# Side chains at the interface of a minibinder and a MerR regulator

The target was a MerR family transcriptional regulator from Micrococcales.

Target sequence: MLSIGEIAHSTGVSRRMLRHWEGEGLLTPATTDPVTGYRRYQDSQLGRVRAIMELRALGFGLAEIGQLLDPRIEQSTLEVLLTHQVDALQRQITEASTRLVHVQHRLDIIQSKSMEGTDARVGDIRSVVFPHRREGCAPCPPPTPKSSATTSSASPRTVSPAPT

Starting minibinder: SLEAILKSGDDAETKAAEYMHEQQRSAYERYEASGDLDGFARSIRRIVREFTKHPKFREVALEKLADMGKAIASNRKLARVLLQILLEN

The two are predicted to dock like this:
């Protein structure tokens, strides 16, 4: 039998998070002391905690994780949840790829100015890097650096952010 | 003792939580045997005061006090005592 602190130490999940998962019905103590409320868990529940961690890392919400871990889940429900997450991750890849192109373009501009030996100022760099920070006057310039034609729609390889 | 737990390093909060649980259960068992509600209140206040001397353990003590209050909510006298001590801290 393990305490909540021993689970936290073994898995790296905070005690606050483990109690949150209990409140959401994802993790139920094997015993709860009827006097003190002290929680104890079976060693086998480490597997469930690690499964919850892995599903969160794939970006599932806690309600979806509860359904995915239910052994009675219907095939059609499982397919819907996984398809929804595939679509969500694909959108995140597209958004990240767009941001990558924009940051790369600005990096190319800065590197071109540095290679010309110009007296680039900190203020100039700021306006190039963040053109939309100014009130209403800094439209994104129409750049045609060499890199824009070579950016294929190849997705970034790693998609790990969980939407929260 | 709580001082020994402070020196244990990595597991200090986990061991403090277990120590608090043992002290809470001991206080309850003495109350169950004697009916001494004031003795129960004094025992719990002393344990909470001991923990709150150490900022590292203060949240542990308050969390365990709240957990106990929920667990024995059907015993109105004990639950009232625990709530009062929680509000004092």
């Amino acid at each position: 039998m393990l305490s909540i602190g021993e689970i936290a130490h073994s898995t790296g999940v905070s005690r606050r998070m483990l109690r949150h998962w209990e409140g959401e019905g994802l993790l139920t103590p094997a015993t709860t002391d009827p006097v003190t409320g002290y929680r104890r868990y079976q060693d086998s529940q480490l597997g469930r905690v690690r499964a919850i961690m892995e599903l969160r890392a794939l970006g599932f919400g806690l309600a979806e994780i509860g359904q995915l871990l239910d052994p009675r889940i219907e095939q059609s429900t499982l397919e819907v949840l996984l398809t929804h997450q595939v679509d969500a991750l694909q959108r995140q890849i597209t958004e990240a790829s767009t941001r990558l192109v924009h940051v790369q373009h600005r990096l190319d501009i800065i590197q071109s100015k540095s290679m010309e030996g110009t007296d680039a100022r900190v203020g100039d760099i700021r306006s190039v890097v963040f053109p939309h920070r100014r009130e209403g006057c800094a439209p994104c310039p129409p750049p045609t650096p060499k890199s824009s034609a070579t950016t294929s729609s190849a997705s970034p390889r790693t998609v790990s952010p969980a939407p929260t | 003792s709580l001082e020994a737990i402070l020196k244990s390093g990595d597991d200090a909060e986990t061991k403090a939580a277990e120590y608090m649980h043992e002290q809470q259960r001991s206080a309850y068992e003495r109350y169950e045997a004697s009916g001494d509600l004031d003795g129960f209140a004094r025992s719990i206040r002393r344990i909470v005061r001991e923990f709150t001397k150490h900022p590292k353990f203060r949240e542990v003590a308050l969390e365990k006090l709240a957990d106990m209050g929920k667990a024995i909510a059907s015993n109105r006298k004990l639950a009232r005592v625990l709530l009062q001590i929680l509000l004092e801290n």

Every structure and every effect on binding described here came from a prediction model, not from a laboratory measurement.

## Around the target's V35 and H9

When Y28->M was applied to the binder, predicted binding went down sharply. Y28, on the binder's helix 2, had rested against V35 in a target loop, and with methionine there the model found no reliable placement for the binder. Methionine is also hydrophobic, so the broad, rigid ring probably mattered.

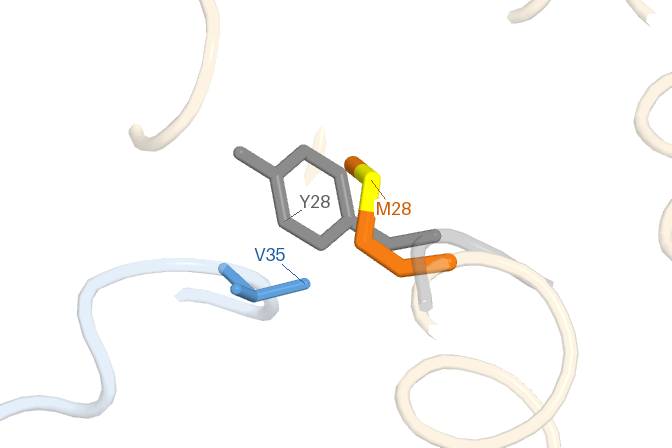
Y28->M beside target V35, with the old side chain in gray, the new one in orange and the target in blue. The close-ups each come from a single predicted structure, whose polar contacts are dashed; only those that persist from model to model count as bonds in the text.

A17->K/Y28->I made modelled binding much weaker. The complex became uncertain once the ring on target V35 was gone and a lysine replaced the helix 2 alanine that had grazed target R15 and Y38. Charge repulsion may have contributed, although losing the tyrosine could have been enough.

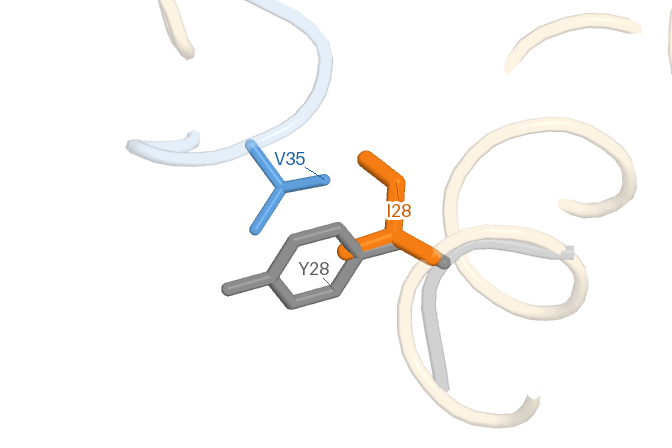
Y28->I near target V35, with the variant overlaid on the earlier pose.

The next step modified the binder through D11->R, and its predicted affinity held steady. The aspartate, in a binder loop, had only brushed target H9, whereas the longer arginine formed a hydrogen bond to it. An exposed hydrogen bond competes with water, which may explain the lack of benefit. The starting design remained the parent sequence, the one on which new swaps were made.

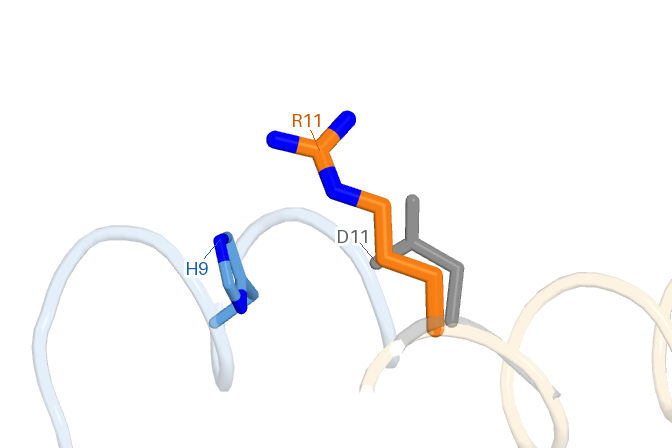
D11->R next to target H9.

## Helices 2 and 4, the target's arginines and its loop

All told, the E63->I/A71->E variant was predicted to bind far more weakly. On the binder's helix 4, E63 had formed salt bridges with target R15 and R19, while A71 had lain lightly against the target's D33 to G37 stretch. The variant had no dependable pose. Either losing those bridges or crowding a glutamate in near target D33 could have been responsible.

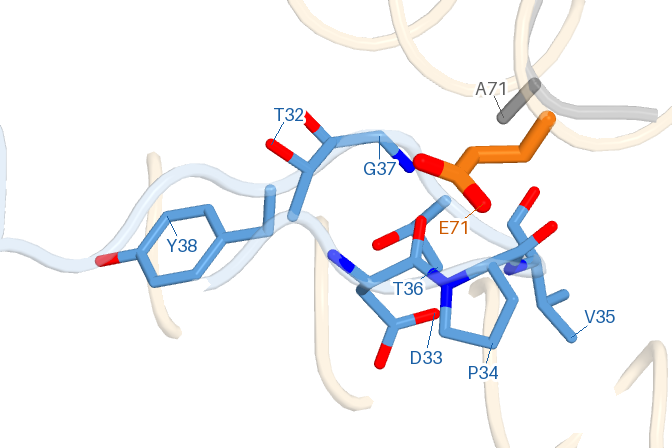
A71->E overlaid on the earlier pose, with target residues T32 through Y38.

The expected effect of V60->W on affinity was negligible. Valine on helix 4 had hardly reached target R15, and tryptophan lay against it, as aromatic rings often do with arginine. Binder E59 gained a salt bridge to target R16, but binder K64 left target Y38, and binder T14 shifted from target G5 to E6. The changes apparently cancelled, and the swap was dropped.

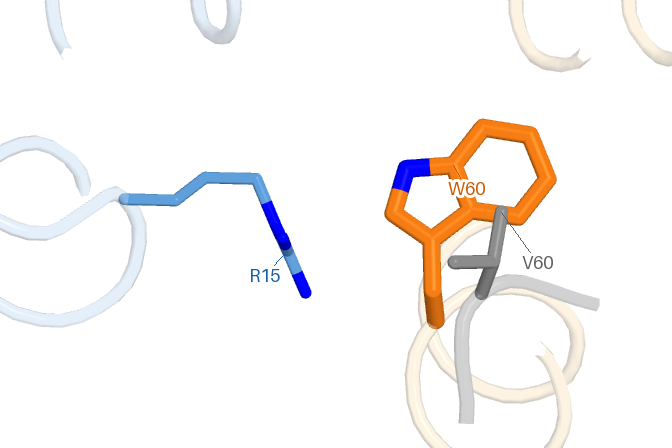
V60->W beside target R15.

With E13->R applied to the binder, computed binding went down steeply. The helix 2 glutamate had sat at the edge of target R15's reach, yet arginine there left the binder without a convincing fit. Repulsion between the two arginines was a likely cause, since charges act beyond direct contact.

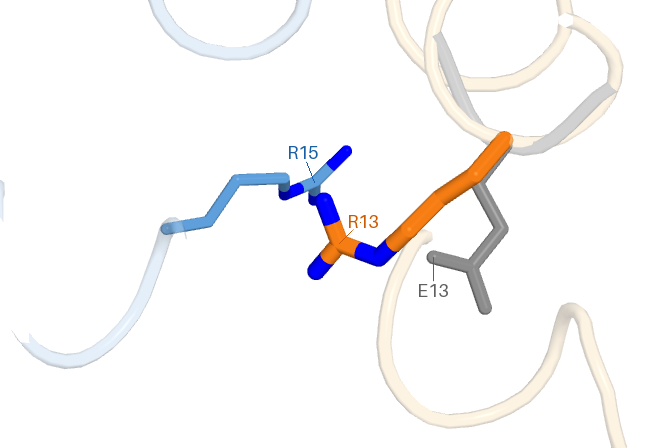
E13->R near target R15, superimposed on the earlier pose.

A17->R/Q24->R made predicted binding far weaker. Both sites were on helix 2, where A17 had skimmed target R15 and Y38 and Q24 had leaned on target T36. No trustworthy complex emerged. Positive charge near R15 and extra bulk against the target loop were both plausible causes, and this step could not separate them.

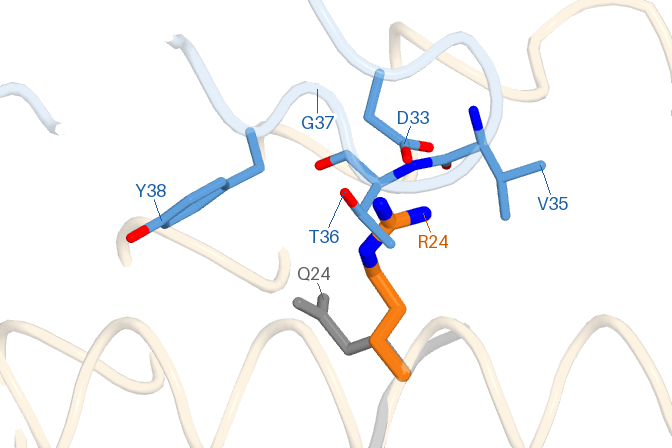
Q24->R overlaid on the earlier pose, with target D33, V35, T36, G37 and Y38.

The binder was next modified through A17->V/D67->P, and its modelled affinity fell a long way. D67 on helix 4 had made salt bridges to target R19 and R39. Proline removes that charge and tends to break helices, which could explain why no clear pose survived. Valine, a poorer helix former than the alanine near target R15 and Y38, may have added to the cost.

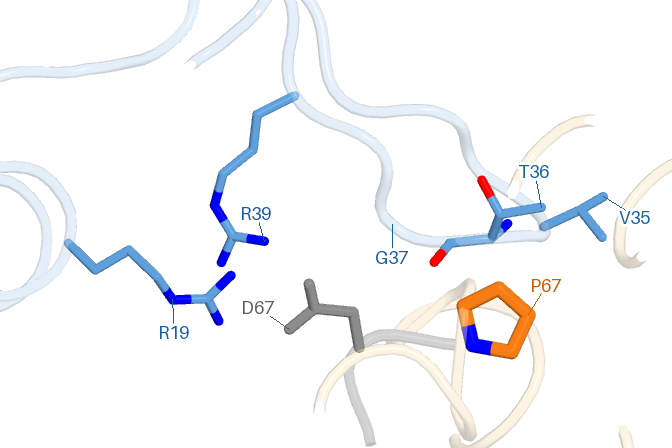
D67->P overlaid on the earlier pose, with target R19, V35, T36, G37 and R39.

Overall, the E13->R/I72->R variant bound much more weakly in the prediction. I72 on helix 4 had made a hydrophobic contact with target V35, a job poorly suited to a charged side chain. The model could not settle on a placement, but E13->R had already done that alone, so the step revealed little about position 72.

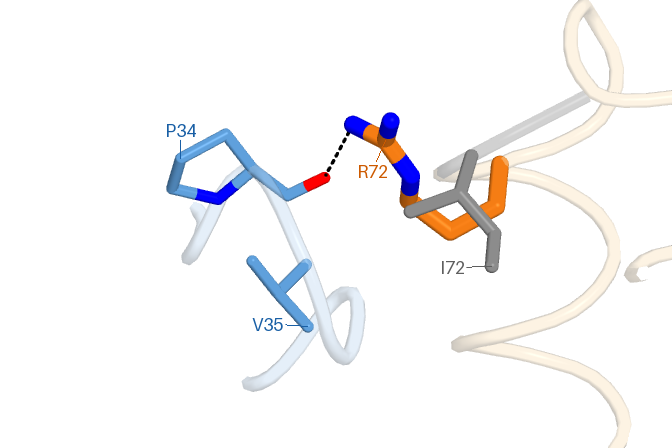
I72->R beside target P34 and V35.

For V60->L/E63->D, essentially no effect on affinity was expected. Neither new helix 4 residue held a lasting contact, so the binder gave up V60's faint touch on target R15 and E63's bridges to R15 and R19. In possible compensation, binder E13 paired with target R15, binder E59 paired with target R16, and binder K64 no longer sat near the like charge of target R19. The starting design was still the parent sequence.

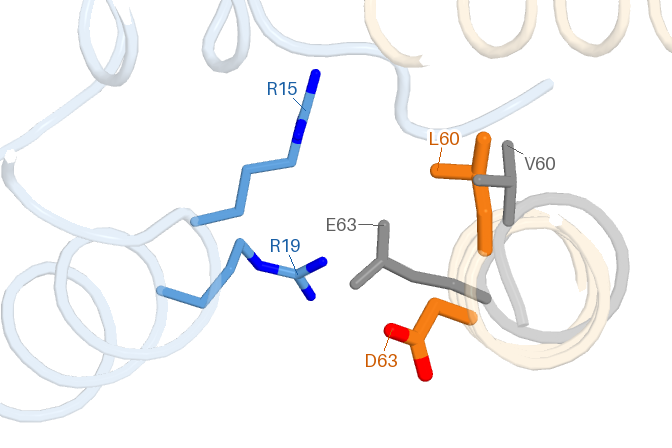
V60->L/E63->D with target R15 and R19.

When E63->D/K64->R was applied, predicted binding went up. Binder K64 had rested on target Y38, close to the positive charges of R15 and R19. Arginine kept the Y38 contact and added hydrogen bonds to target T36, including its backbone. Binder D63 again lacked the glutamate's salt bridges, and binder K70 came near target R19.

Arginine's flat tip can donate several hydrogen bonds at once, making it the likelier source of the gain, although it was not tested alone. Both swaps entered the parent sequence.

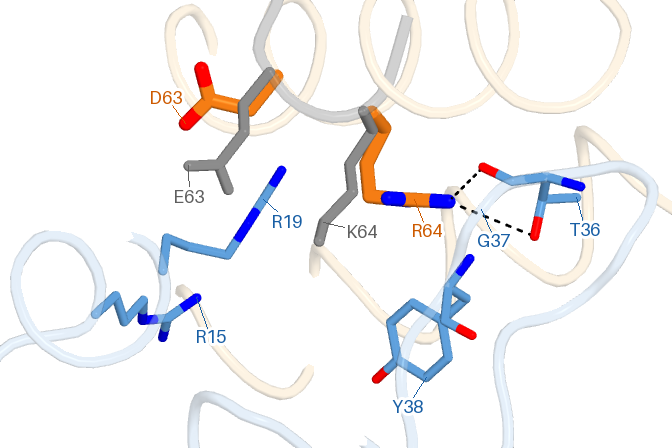
E63->D/K64->R with target R15, R19, T36, G37 and Y38.

## Helix 2 and the body of the binder

D11->S/Y28->L made computed binding much weaker than that of the new parent sequence. Binder D11 had only grazed target H9, while Y28 had covered target V35, and the variant lost any well-defined pose. The serine's share was unknown, but the result fitted the idea that an aliphatic side chain could not stand in for the tyrosine.

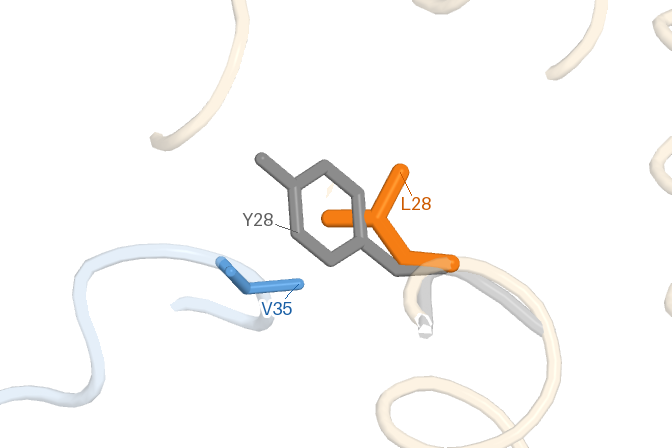
Y28->L beside target V35.

The binder was then modified through F51->H, and its predicted affinity rose. Neither residue at this helix 3 position made a persistent contact with the target. Binder K70 no longer sat close to target R19, perhaps reflecting a small adjustment of the fold, but the contacts did not really explain the gain. H51 was carried forward.

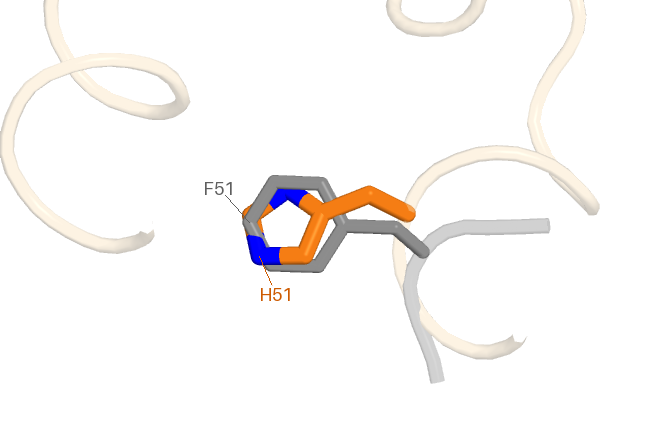
F51->H, with no target residue near enough to be drawn.

All told, the E18->D/Y28->E variant was expected to bind far more weakly. In the parent sequence, E18 on helix 2 had lain against target Y38 and formed a salt bridge with target R40. Aspartate may have been too short for that, while glutamate at 28 offered a charge to the hydrophobic target V35. The model gave no reliable arrangement for the pair.

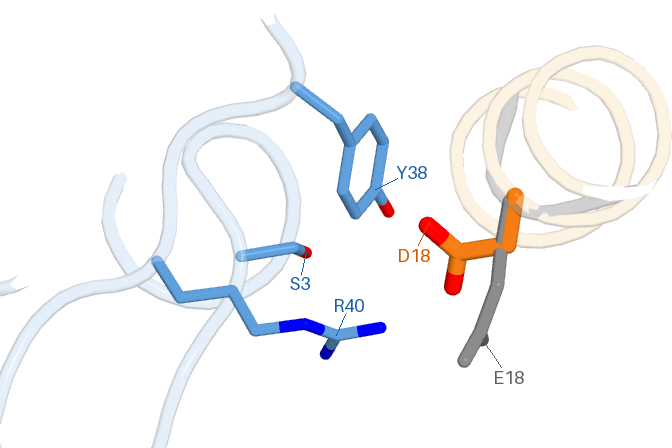
E18->D superimposed on the earlier pose, with target S3, Y38 and R40.

The predicted effect of L6->A/A17->E on affinity was beneficial. Binder A17 had only brushed target Y38, whereas glutamate lay along target R15 and formed a salt bridge with it. Binder T14 also gained a hydrogen bond to the backbone of target G5. Position 6, on helix 1, had no lasting target contact before or after. The new charge pair was the simplest explanation, though an indirect effect of A6 remained possible. Both swaps joined the parent sequence.

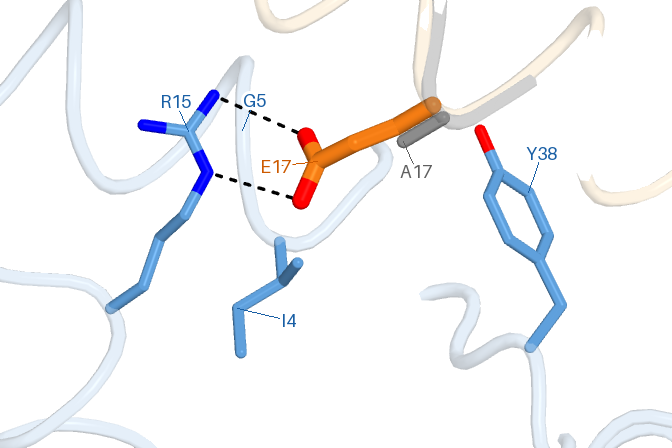
A17->E among target I4, G5, R15 and Y38.

## Along the target's T36 loop and neighbouring helices

Once E13->F/A71->G was applied, modelled binding went down. Phenylalanine lost the glutamate's faint contact with target R15, and glycine skimmed only P34 and V35 of the target loop. Binder E17 shifted its packing from target R15 to Y38, and the binder lost both D11's contact with target H9 and T14's hydrogen bond to target G5. Removing a negative charge or loosening helix 4 with glycine could each have hurt, and neither swap was kept.

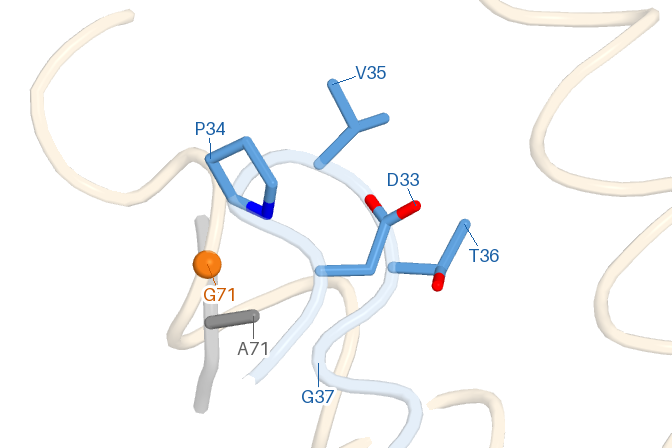
A71->G beside target D33, P34, V35, T36 and G37.

E17->P/M68->Y made predicted binding weaker. On helix 4, tyrosine preserved methionine's contacts with target V35 and T36, including the backbone-to-backbone hydrogen bond to T36. Proline gave up the salt bridge to target R15 and only grazed R15 and Y38, while binder T14 lost its hydrogen bond to that arginine. This pointed to the proline, which may also have distorted helix 2, without proving the tyrosine harmless. The parent sequence stayed as it was.

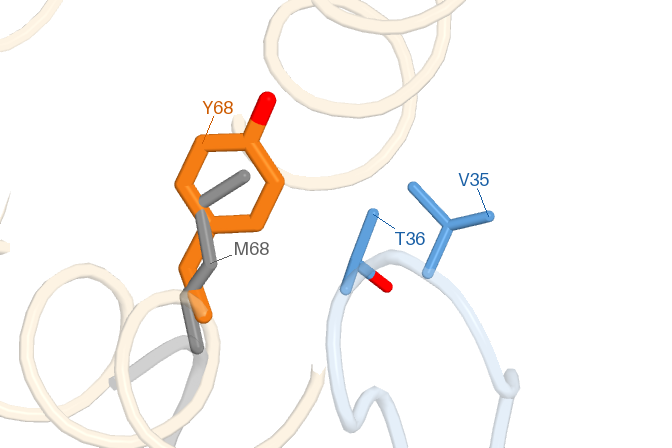
M68->Y against target V35 and T36.

With the binder modified through D10->N/R64->I, its computed affinity fell. In the binder loop, asparagine lost the aspartate's slight contact with target H9. Isoleucine scarcely reached target R19 and T36, giving up arginine's hydrogen bonds to T36 and its contact with Y38, and binder E18 also left Y38. A new salt bridge from binder E13 to target R15 apparently did not compensate. The result supported a role for R64, again without isolating it, and the pair was dropped.

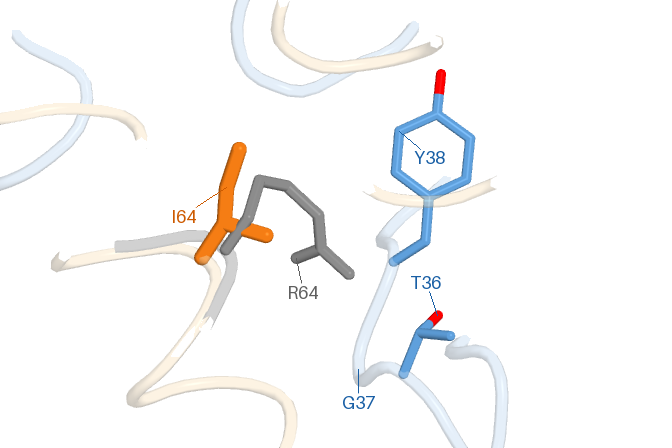
R64->I with target T36, G37 and Y38.

## The whole interface

The best design carried L6->A/A17->E/F51->H/E63->D/K64->R and was predicted to bind far better than the starting one, with a well-defined interface.

Final sequence: SLEAIAKSGDDAETKAEEYMHEQQRSAYERYEASGDLDGFARSIRRIVREHTKHPKFREVALDRLADMGKAIASNRKLARVLLQILLEN

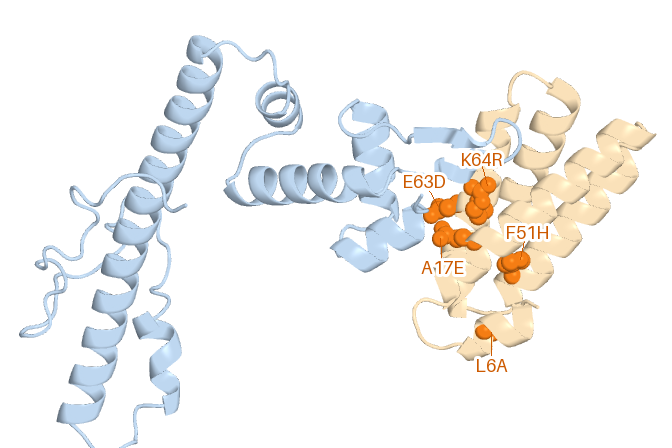
The final complex, with the target in pale blue, the binder in pale orange and the side chains changed from the start as orange spheres.

The predictions favored a binder that gripped the target's V35 and T36 loop with helices 2 and 4. Binder Y28, M68 and I72 supplied hydrophobic surface for V35, and every variant without the tyrosine fared far worse. Target T36 was held by binder Q24 and by hydrogen bonds from H21, the backbone of residue 68 and R64. At 64, designs with arginine did better than those with lysine or isoleucine.

Around that grip, the predictions favored complementary charges: binder E17 against target R15, D67 against R19 and R39, and R25 against D33. Binder D63 also paired with target R19 in the final model, though that contact came and went. Binder E18 on target Y38, T14 on G5 and R15, and D11 on H9 lined the edge, while histidine at 51 helped from outside the interface for unclear reasons.

The clearest things to avoid were replacing binder Y28 and putting arginine at 13, near target R15. On the less direct evidence of paired swaps, the predictions also disfavored positive residues at 17, proline in either contact helix, and glutamate or glycine in place of the small A71 beside the target loop.